# Substitutions in a helical minibinder against BetI

The starting design is a 67-residue minibinder that sets two helices against a helical surface of BetI, a transcriptional regulator from Rhodospirillales.

Target sequence: MSRELAKEARRRQLIEATIDGIARKGFTELKIADVAQEAGLSVGIVNFYFKSKDALLIATFKHLVEDYEQHMQAILAKAGKSAAAQLDAMIEADFARTHANRKQVTVWYAFWGETRWRPEFLKLCADLSTSFQIATTETFQALIDEGGYQGLDAGLIARGFNAMIDGLWLDMLLNPKQTDRDTAKASVRAFLAGLFPREFGGKVAAANGNAAA

Starting binder sequence: MTFGAYTAMKLLEKAADYKKKADETGDPKYARKAKDLLARARKILEQMKDFDPKNYKKLLKELEALE

Here is the predicted structure of the unmutated complex.
Amino acid sequence: MSRELAKEARRRQLIEATIDGIARKGFTELKIADVAQEAGLSVGIVNFYFKSKDALLIATFKHLVEDYEQHMQAILAKAGKSAAAQLDAMIEADFARTHANRKQVTVWYAFWGETRWRPEFLKLCADLSTSFQIATTETFQALIDEGGYQGLDAGLIARGFNAMIDGLWLDMLLNPKQTDRDTAKASVRAFLAGLFPREFGGKVAAANGNAAA
Amino acid sequence: MTFGAYTAMKLLEKAADYKKKADETGDPKYARKAKDLLARARKILEQMKDFDPKNYKKLLKELEALE
């Protein structure tokens, strides 16, 4: 293994240990020694790769953002080309087991909670939010155009959609017995069926219609 | 790449396809579709300028090559 590949693998190992550490101990209580223990490494090795806890946390959050963006892009690339198919794929990506499990949601909310006091985290969040607002606005605009809808504002719908995804993530964390990934997706699709009944009305009716028992 | 840059890139790919169809057919509807997609891509590039300046510069050059 080349020296650069081994270095990147080690950095990735420490980032994954940090994610596990935050999920276990929370953001505030996590120490470099905890990351070393999670990774099975010495504190000296962790300090060799990262100058400080802050540098490690920044690198960890950058990794989460990049991984989420890559995950979304991969799923959209495989989805059908229609705006409705792209939206459906976005919903599936946002609630995928690999990226919307309890550990992931816990860690994302921990980083979001630090943004008030950490400008570098706020910038990462704001940039990601803007990027998602751009992408979802384009997808909703395409859906409006394809469906011949009138009087709809794609930007406002996209802002509401993205806020609903975030709110459902929070609800999965706070109310896990009431809200899981499947019920969260159903909620989003029910909302879309109200706005876009031609594209989403049948999907919601089929999912809810089986509850006639 | 950022999801905003990805979105702009996909619009430019679609615009290039319509521009090719316009050249091949002479049908003005394809030129109008390409122009619309380029305008939307430019608007996105301006929104991402501050948060993805590297891809902004790269994709702006690609956009200008299609205009």

On the binder's first helix, F3 sits among hydrophobic target side chains, with Y6, T7 and L11 making contacts nearby. The backbone of binder residues M1, F3 and G4 forms hydrogen bonds to the target at Q73, E69 and S131. On the second helix, R40 pairs with target E138, while I44, Q47 and F51 gather around target I134.

All structures and binding outcomes here are computed rather than measured, and may not hold experimentally.

## F3W

The first candidate puts tryptophan in place of binder F3, which touches target M72, L76, M90, S131, F132 and A135. F3W is expected to weaken binding, and the starting design remains the running best. Tryptophan keeps the hydrophobic neighbours but loses both the packing and the backbone hydrogen bond with target S131. The larger ring probably fits less comfortably.

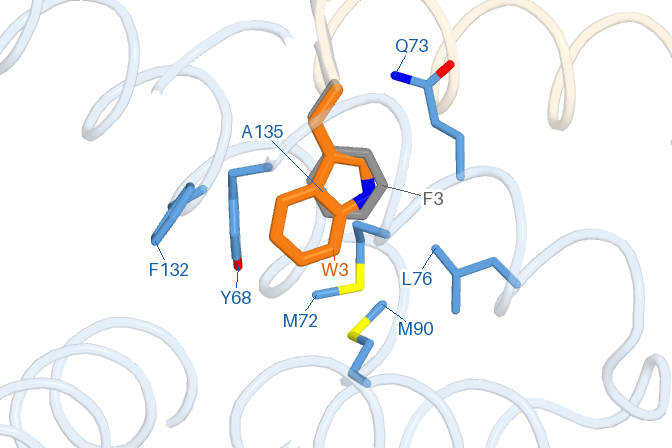
F3W, with the old side chain in gray, the new one in orange, and target residues including M72, L76, M90 and F132 in blue. These views use one predicted model apiece and draw its polar contacts as dashes; the text counts only contacts that most of the models share.

## G4L

Binder G4, whose backbone hydrogen-bonds to target S131, becomes leucine. The main point about G4L is that it greatly weakens the predicted interaction, so it is set aside. Leucine meets target S131 and I134, but the hydrogen bond disappears, as does the one from binder F3 to target E69. A new salt bridge between binder K14 and target E146 does not compensate. The added side chain likely obstructs the helix's close approach.

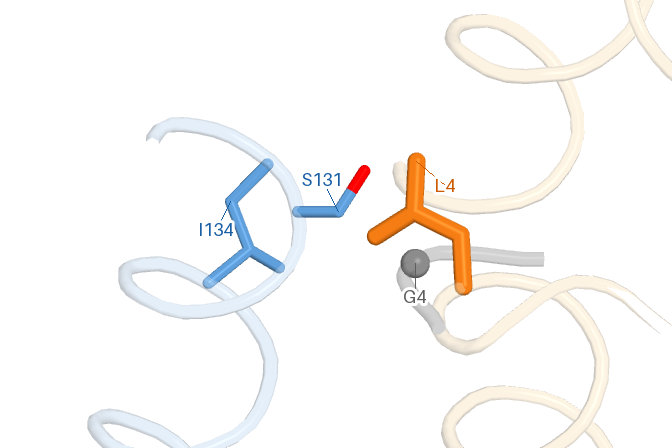
G4L beside target S131 and I134.

## R40M

Methionine replaces binder R40, the salt-bridge partner of target E138. There is reason to expect that R40M makes binding weaker, and arginine stays. Methionine finds no lasting contact with the target, and binder T7 and I44 also lose touch with target E138. The charge pair appears to help hold both helices against this acidic residue, which a neutral side chain cannot do in the same way.

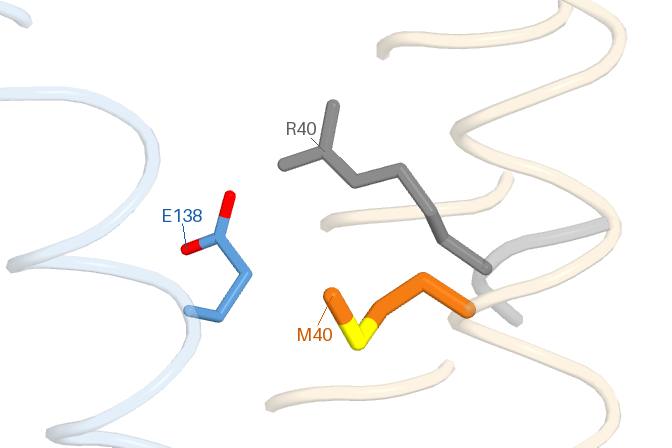
R40M with target E138.

## G4R

This candidate introduces arginine at binder G4, where the backbone bonds to target S131. The G4R variant gives a large loss in predicted affinity and is not kept. Arginine forms a salt bridge with target E69, but the binder shifts on the surface. Its M1 loses the hydrogen bond to target Q73, and its T7 leaves target I134 and E138. Accommodating a long side chain seems to cost more than the new contacts return.

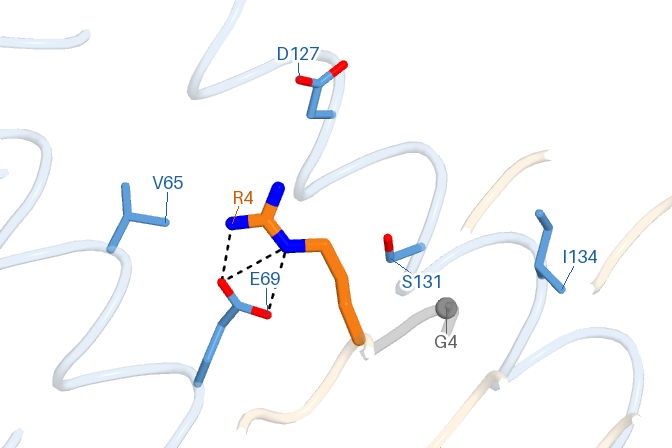
G4R among target V65, E69, D127, S131 and I134.

## F3L

Leucine replaces binder F3 in the patch formed by target M72, L76, M90, S131, F132 and A135. The predicted binding outcome, compared with the running best, is a gain, and F3L is carried forward. Leucine retains target M72, F132 and A135 and the backbone hydrogen bond to E69, while giving up the other contacts. The contacts alone do not explain the gain, although a smaller side chain may settle here with less strain.

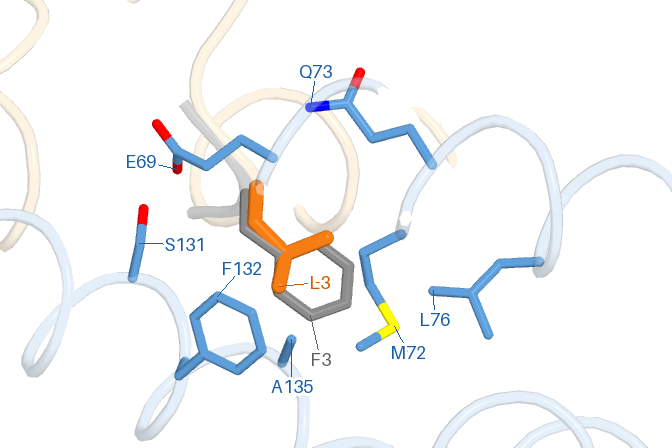
F3L with target residues including E69, M72, F132 and A135.

## D23E

Binder D23, on the first helix and without a stable target contact, becomes glutamate. For the modelled complex, D23E is an affinity-neutral change and is not adopted. Glutamate is equally uninvolved with the target, although binder L3 picks up packing against target E69. Preserving the charge at a position outside the interface would be expected to matter little.

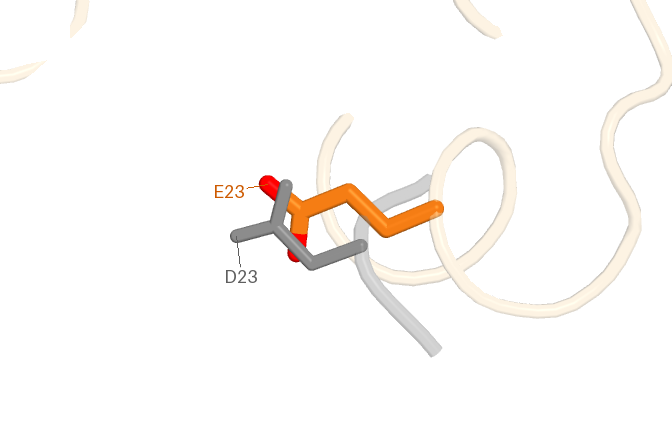
D23E, with no target residue near enough to be drawn.

## T2N

Binder T2, in the loop before the first helix, rests against target E69 and is changed to asparagine. T2N is expected to weaken binding, so threonine remains. Asparagine hydrogen-bonds to target S131, while binder G4 loses its backbone bond to that serine and binder F51 loses contact with it. The new side chain may compete for a partner better served by the backbone.

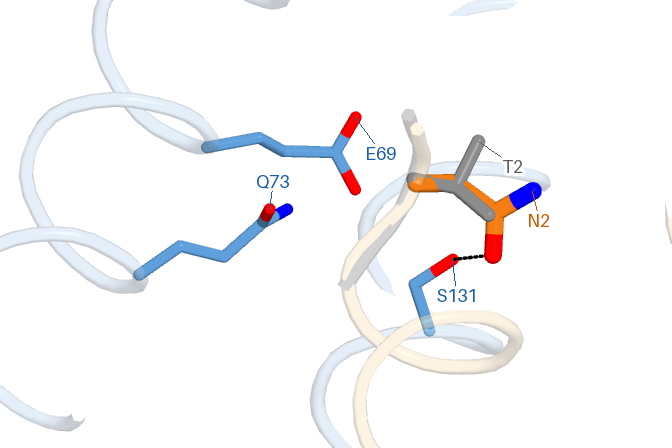
T2N near target E69, Q73 and S131.

## G4N

Asparagine is next placed at binder G4, the backbone partner of target S131. The key result for G4N is a much weaker computed interaction, and glycine is retained. Asparagine makes its own hydrogen bond to the serine, and binder Y6 gains contacts. However, binder M1, L3 and T7 lose their links to target Q73, M72 and I134, respectively. Hydrophobic, charged and neutral polar replacements all fare badly, which suggests that space is the constraint.

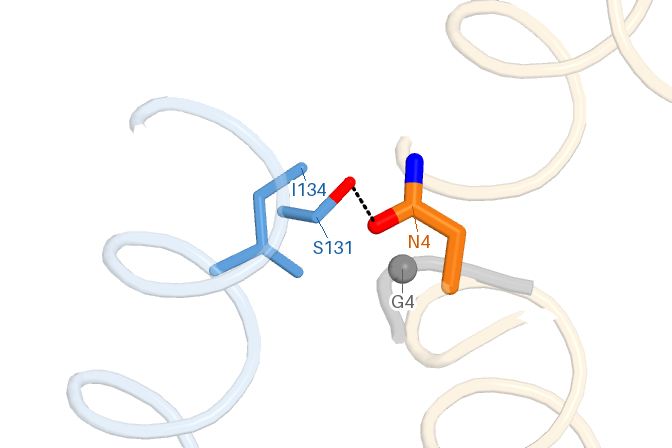
G4N beside target S131 and I134.

## L3V

Valine replaces binder L3, which lies against target M72, F132 and A135. There is reason to expect that L3V makes binding neither stronger nor weaker, and leucine stays. Valine keeps those neighbours, adds target Q73 and S131, and restores a backbone bond to S131, while binder M1 loses its bond to target Q73. These changes may offset each other, with either compact side chain fitting adequately.

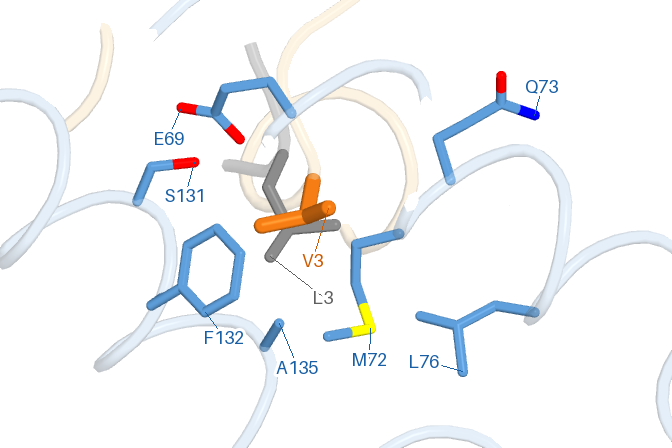
L3V with target residues including M72, Q73, S131, F132 and A135.

## I44T

Binder I44, touching target I134 and E138 from the second helix, becomes threonine. The I44T variant is about level with the running best in predicted affinity and is not taken up. Threonine reaches only target I134, while binder L3 gains packing against target E69 and S131. The full hydrophobic bulk of isoleucine appears dispensable here.

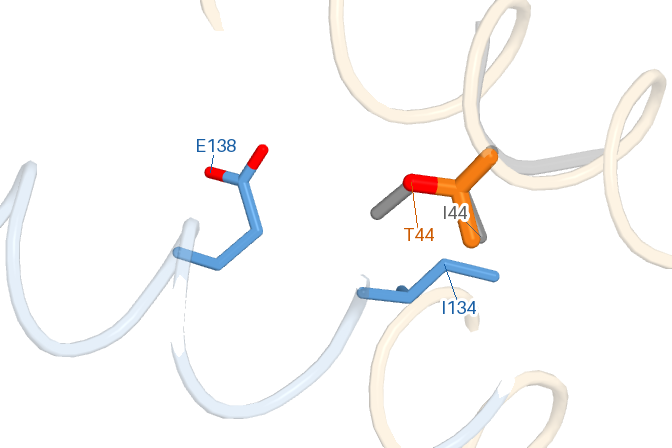
I44T with target I134 and E138.

## T7H

Histidine replaces binder T7, which nestles against target I134, A135 and E138. Relative to the running best, the computed binding outcome for T7H is a large loss, so threonine is kept. Histidine holds on to target A135 alone. Its rigid ring is probably too large for a space that the short, branched threonine fills well.

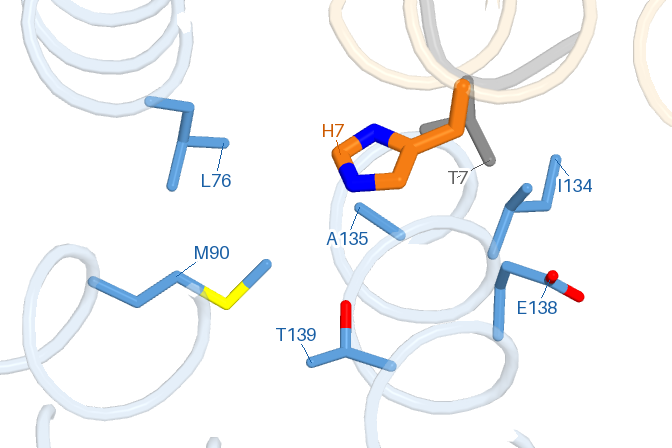
T7H with target residues including I134, A135 and E138.

## L3Q

Binder L3, in contact with target M72, F132 and A135, is exchanged for glutamine. For the binder in complex with the target, L3Q is predicted to be affinity-neutral, leaving the running best unchanged. Glutamine gives up target M72, keeps F132 and A135, and hydrogen-bonds to Q73 and, through its backbone, to S131. Polar bonding may make up for lost hydrophobic contact. Across the variants at this position, avoiding a bulky ring seems more important than being strictly nonpolar.

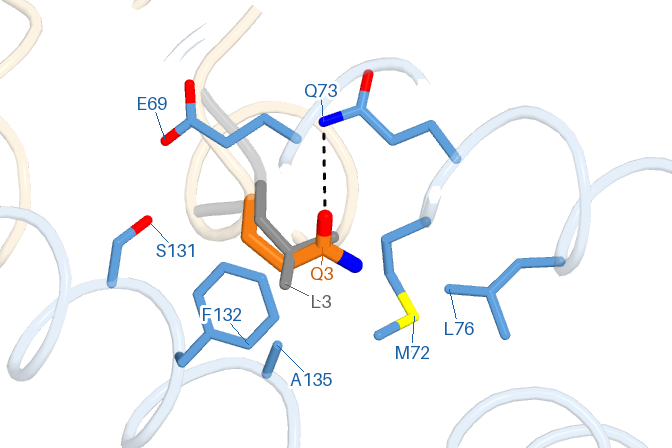
L3Q with target residues including Q73, S131, F132 and A135.

## Q47A

Binder Q47, which leans on target I134, is shortened to alanine. Q47A is expected to leave binding about as it is, and is not carried forward. Alanine only grazes target T130 and I134, so the glutamine's contact probably contributes little.

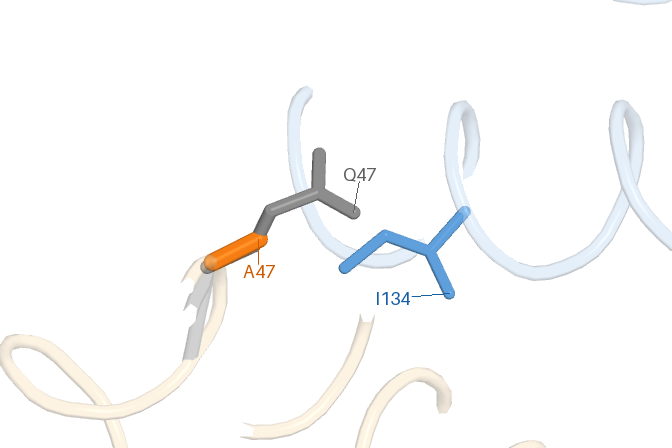
Q47A beside target I134.

## M48F

Phenylalanine replaces binder M48, a second-helix residue with no persistent target contact. What matters about M48F is that it strengthens the predicted interaction, making F3L/M48F the running best. Phenylalanine also lacks a persistent target contact in this candidate, and binder F51 loses target S131, so the contacts do not account for the gain. One possibility is that the ring improves packing within the binder and steadies its helices.

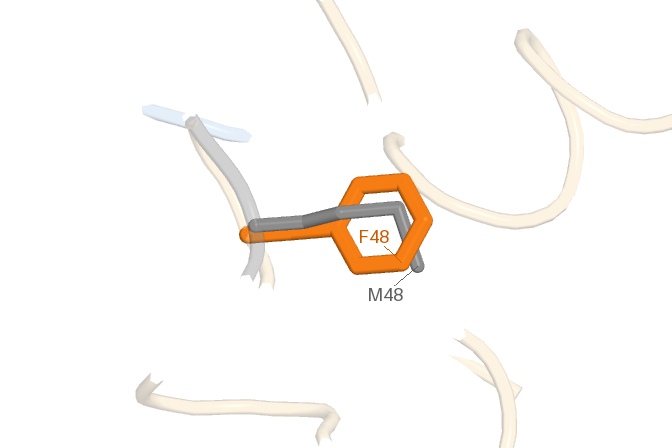
M48F, with no target residue close enough to appear.

## Q47F

Binder Q47, adjoining target I134, now becomes phenylalanine. There is reason to expect weaker binding from Q47F, and glutamine remains. The ring touches the same target residue and gains no other partner, leaving no clear cause in the contacts. Since alanine is tolerated, this position may accept a loss of bulk more readily than an increase.

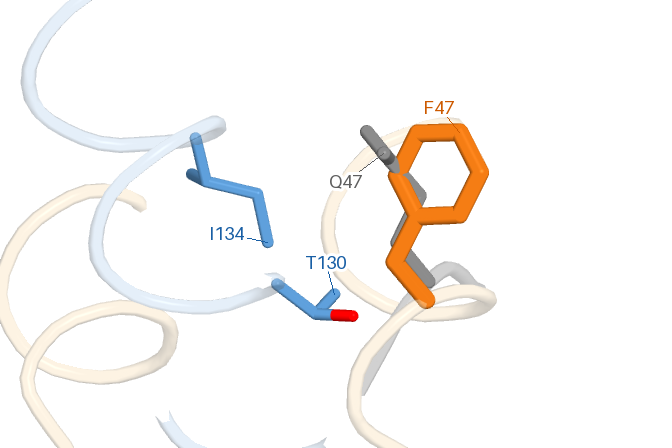
Q47F with target T130 and I134.

## F51N

Asparagine replaces binder F51, which lies across target D127 and T130 in the running best. The F51N variant shows a loss in predicted affinity and is dropped. Asparagine keeps only target D127, and binder T2 loses its contact with target E69. The broad ring likely covers this stretch of target helix in a way that a short polar side chain cannot.

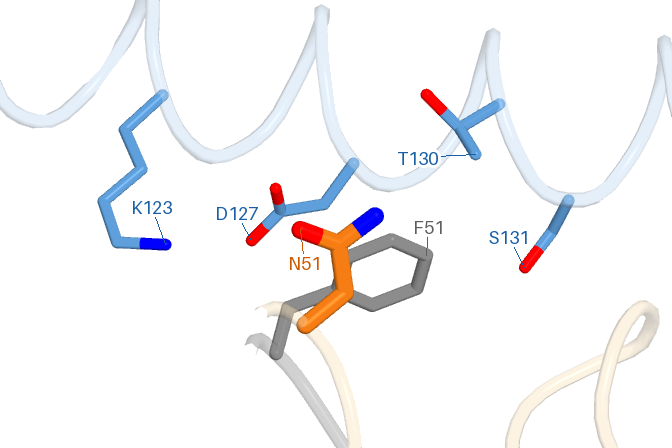
F51N among target K123, D127, T130 and S131.

## I44V

Binder I44, against target I134 and E138, is trimmed to valine. With the running best as the point of comparison, the predicted binding outcome is essentially unchanged, and I44V is not adopted. Valine preserves both contacts, consistent with a conservative exchange between branched hydrophobic residues.

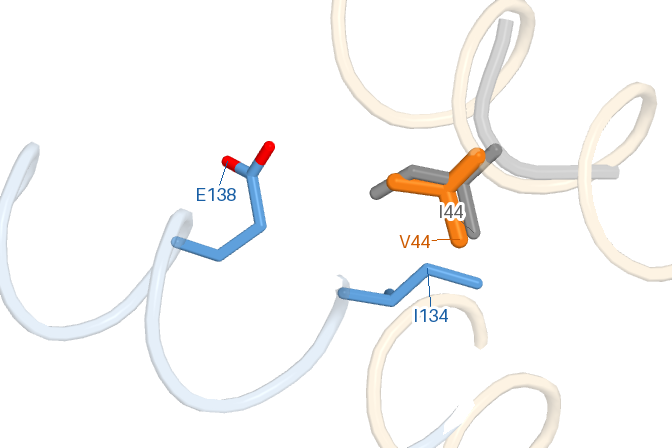
I44V with target I134 and E138.

## I44A

Alanine replaces binder I44, removing most of the side chain that meets target I134 and E138. In the modelled complex, I44A is an affinity-enhancing change, and it joins the running best. Alanine makes only glancing contact with target I134, but binder R40 now lies against target E138 and Q141 and adds a salt bridge to target D145. Position 44 is about one helical turn from R40, so alanine may give the arginine room that valine and threonine do not.

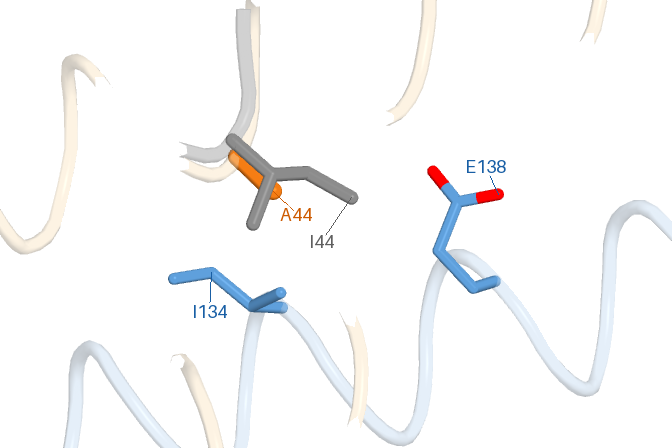
I44A with target I134 and E138.

## F3L/I44A/M48F

The best design overall carries F3L/I44A/M48F and is predicted to bind far better than the start.

Final binder sequence: MTLGAYTAMKLLEKAADYKKKADETGDPKYARKAKDLLARARKALEQFKDFDPKNYKKLLKELEALE

Its interface is modelled with confidence. In this structure binder F48 does touch target I134, and binder D36 lies close to the like-charged target D145, a possible source of repulsion that no candidate tests.

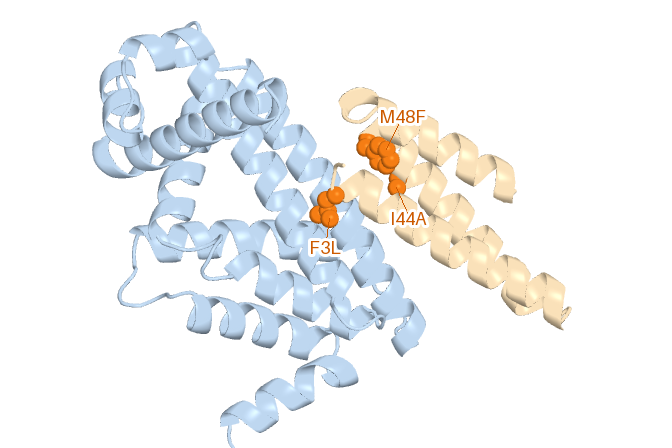
The whole final complex, with the target in pale blue, the binder in pale orange and the side chains of F3L/I44A/M48F as orange spheres.

## What BetI wants from a binder

The predictions favor a first helix that approaches closely enough for backbone hydrogen bonds to target E69, Q73 and S131. This means glycine at binder position 4 and threonine at position 7, where the replacements tested bring the largest predicted losses. Position 3 favors a moderately sized side chain facing target F132 and A135: leucine, valine and glutamine perform similarly, while aromatic rings do less well. At position 2, threonine is preferred to asparagine.

On the binder's second helix, the predictions favor arginine at position 40 to pair with target E138 and D145, with alanine nearby at 44. Phenylalanine is preferred at 51, over target D127 and T130, and at 48 for less certain reasons. Position 47 accepts glutamine or alanine. The changes to avoid are added bulk at binder positions 3, 4, 7 and 47, removal of the positive charge at 40, and a short polar residue at 51.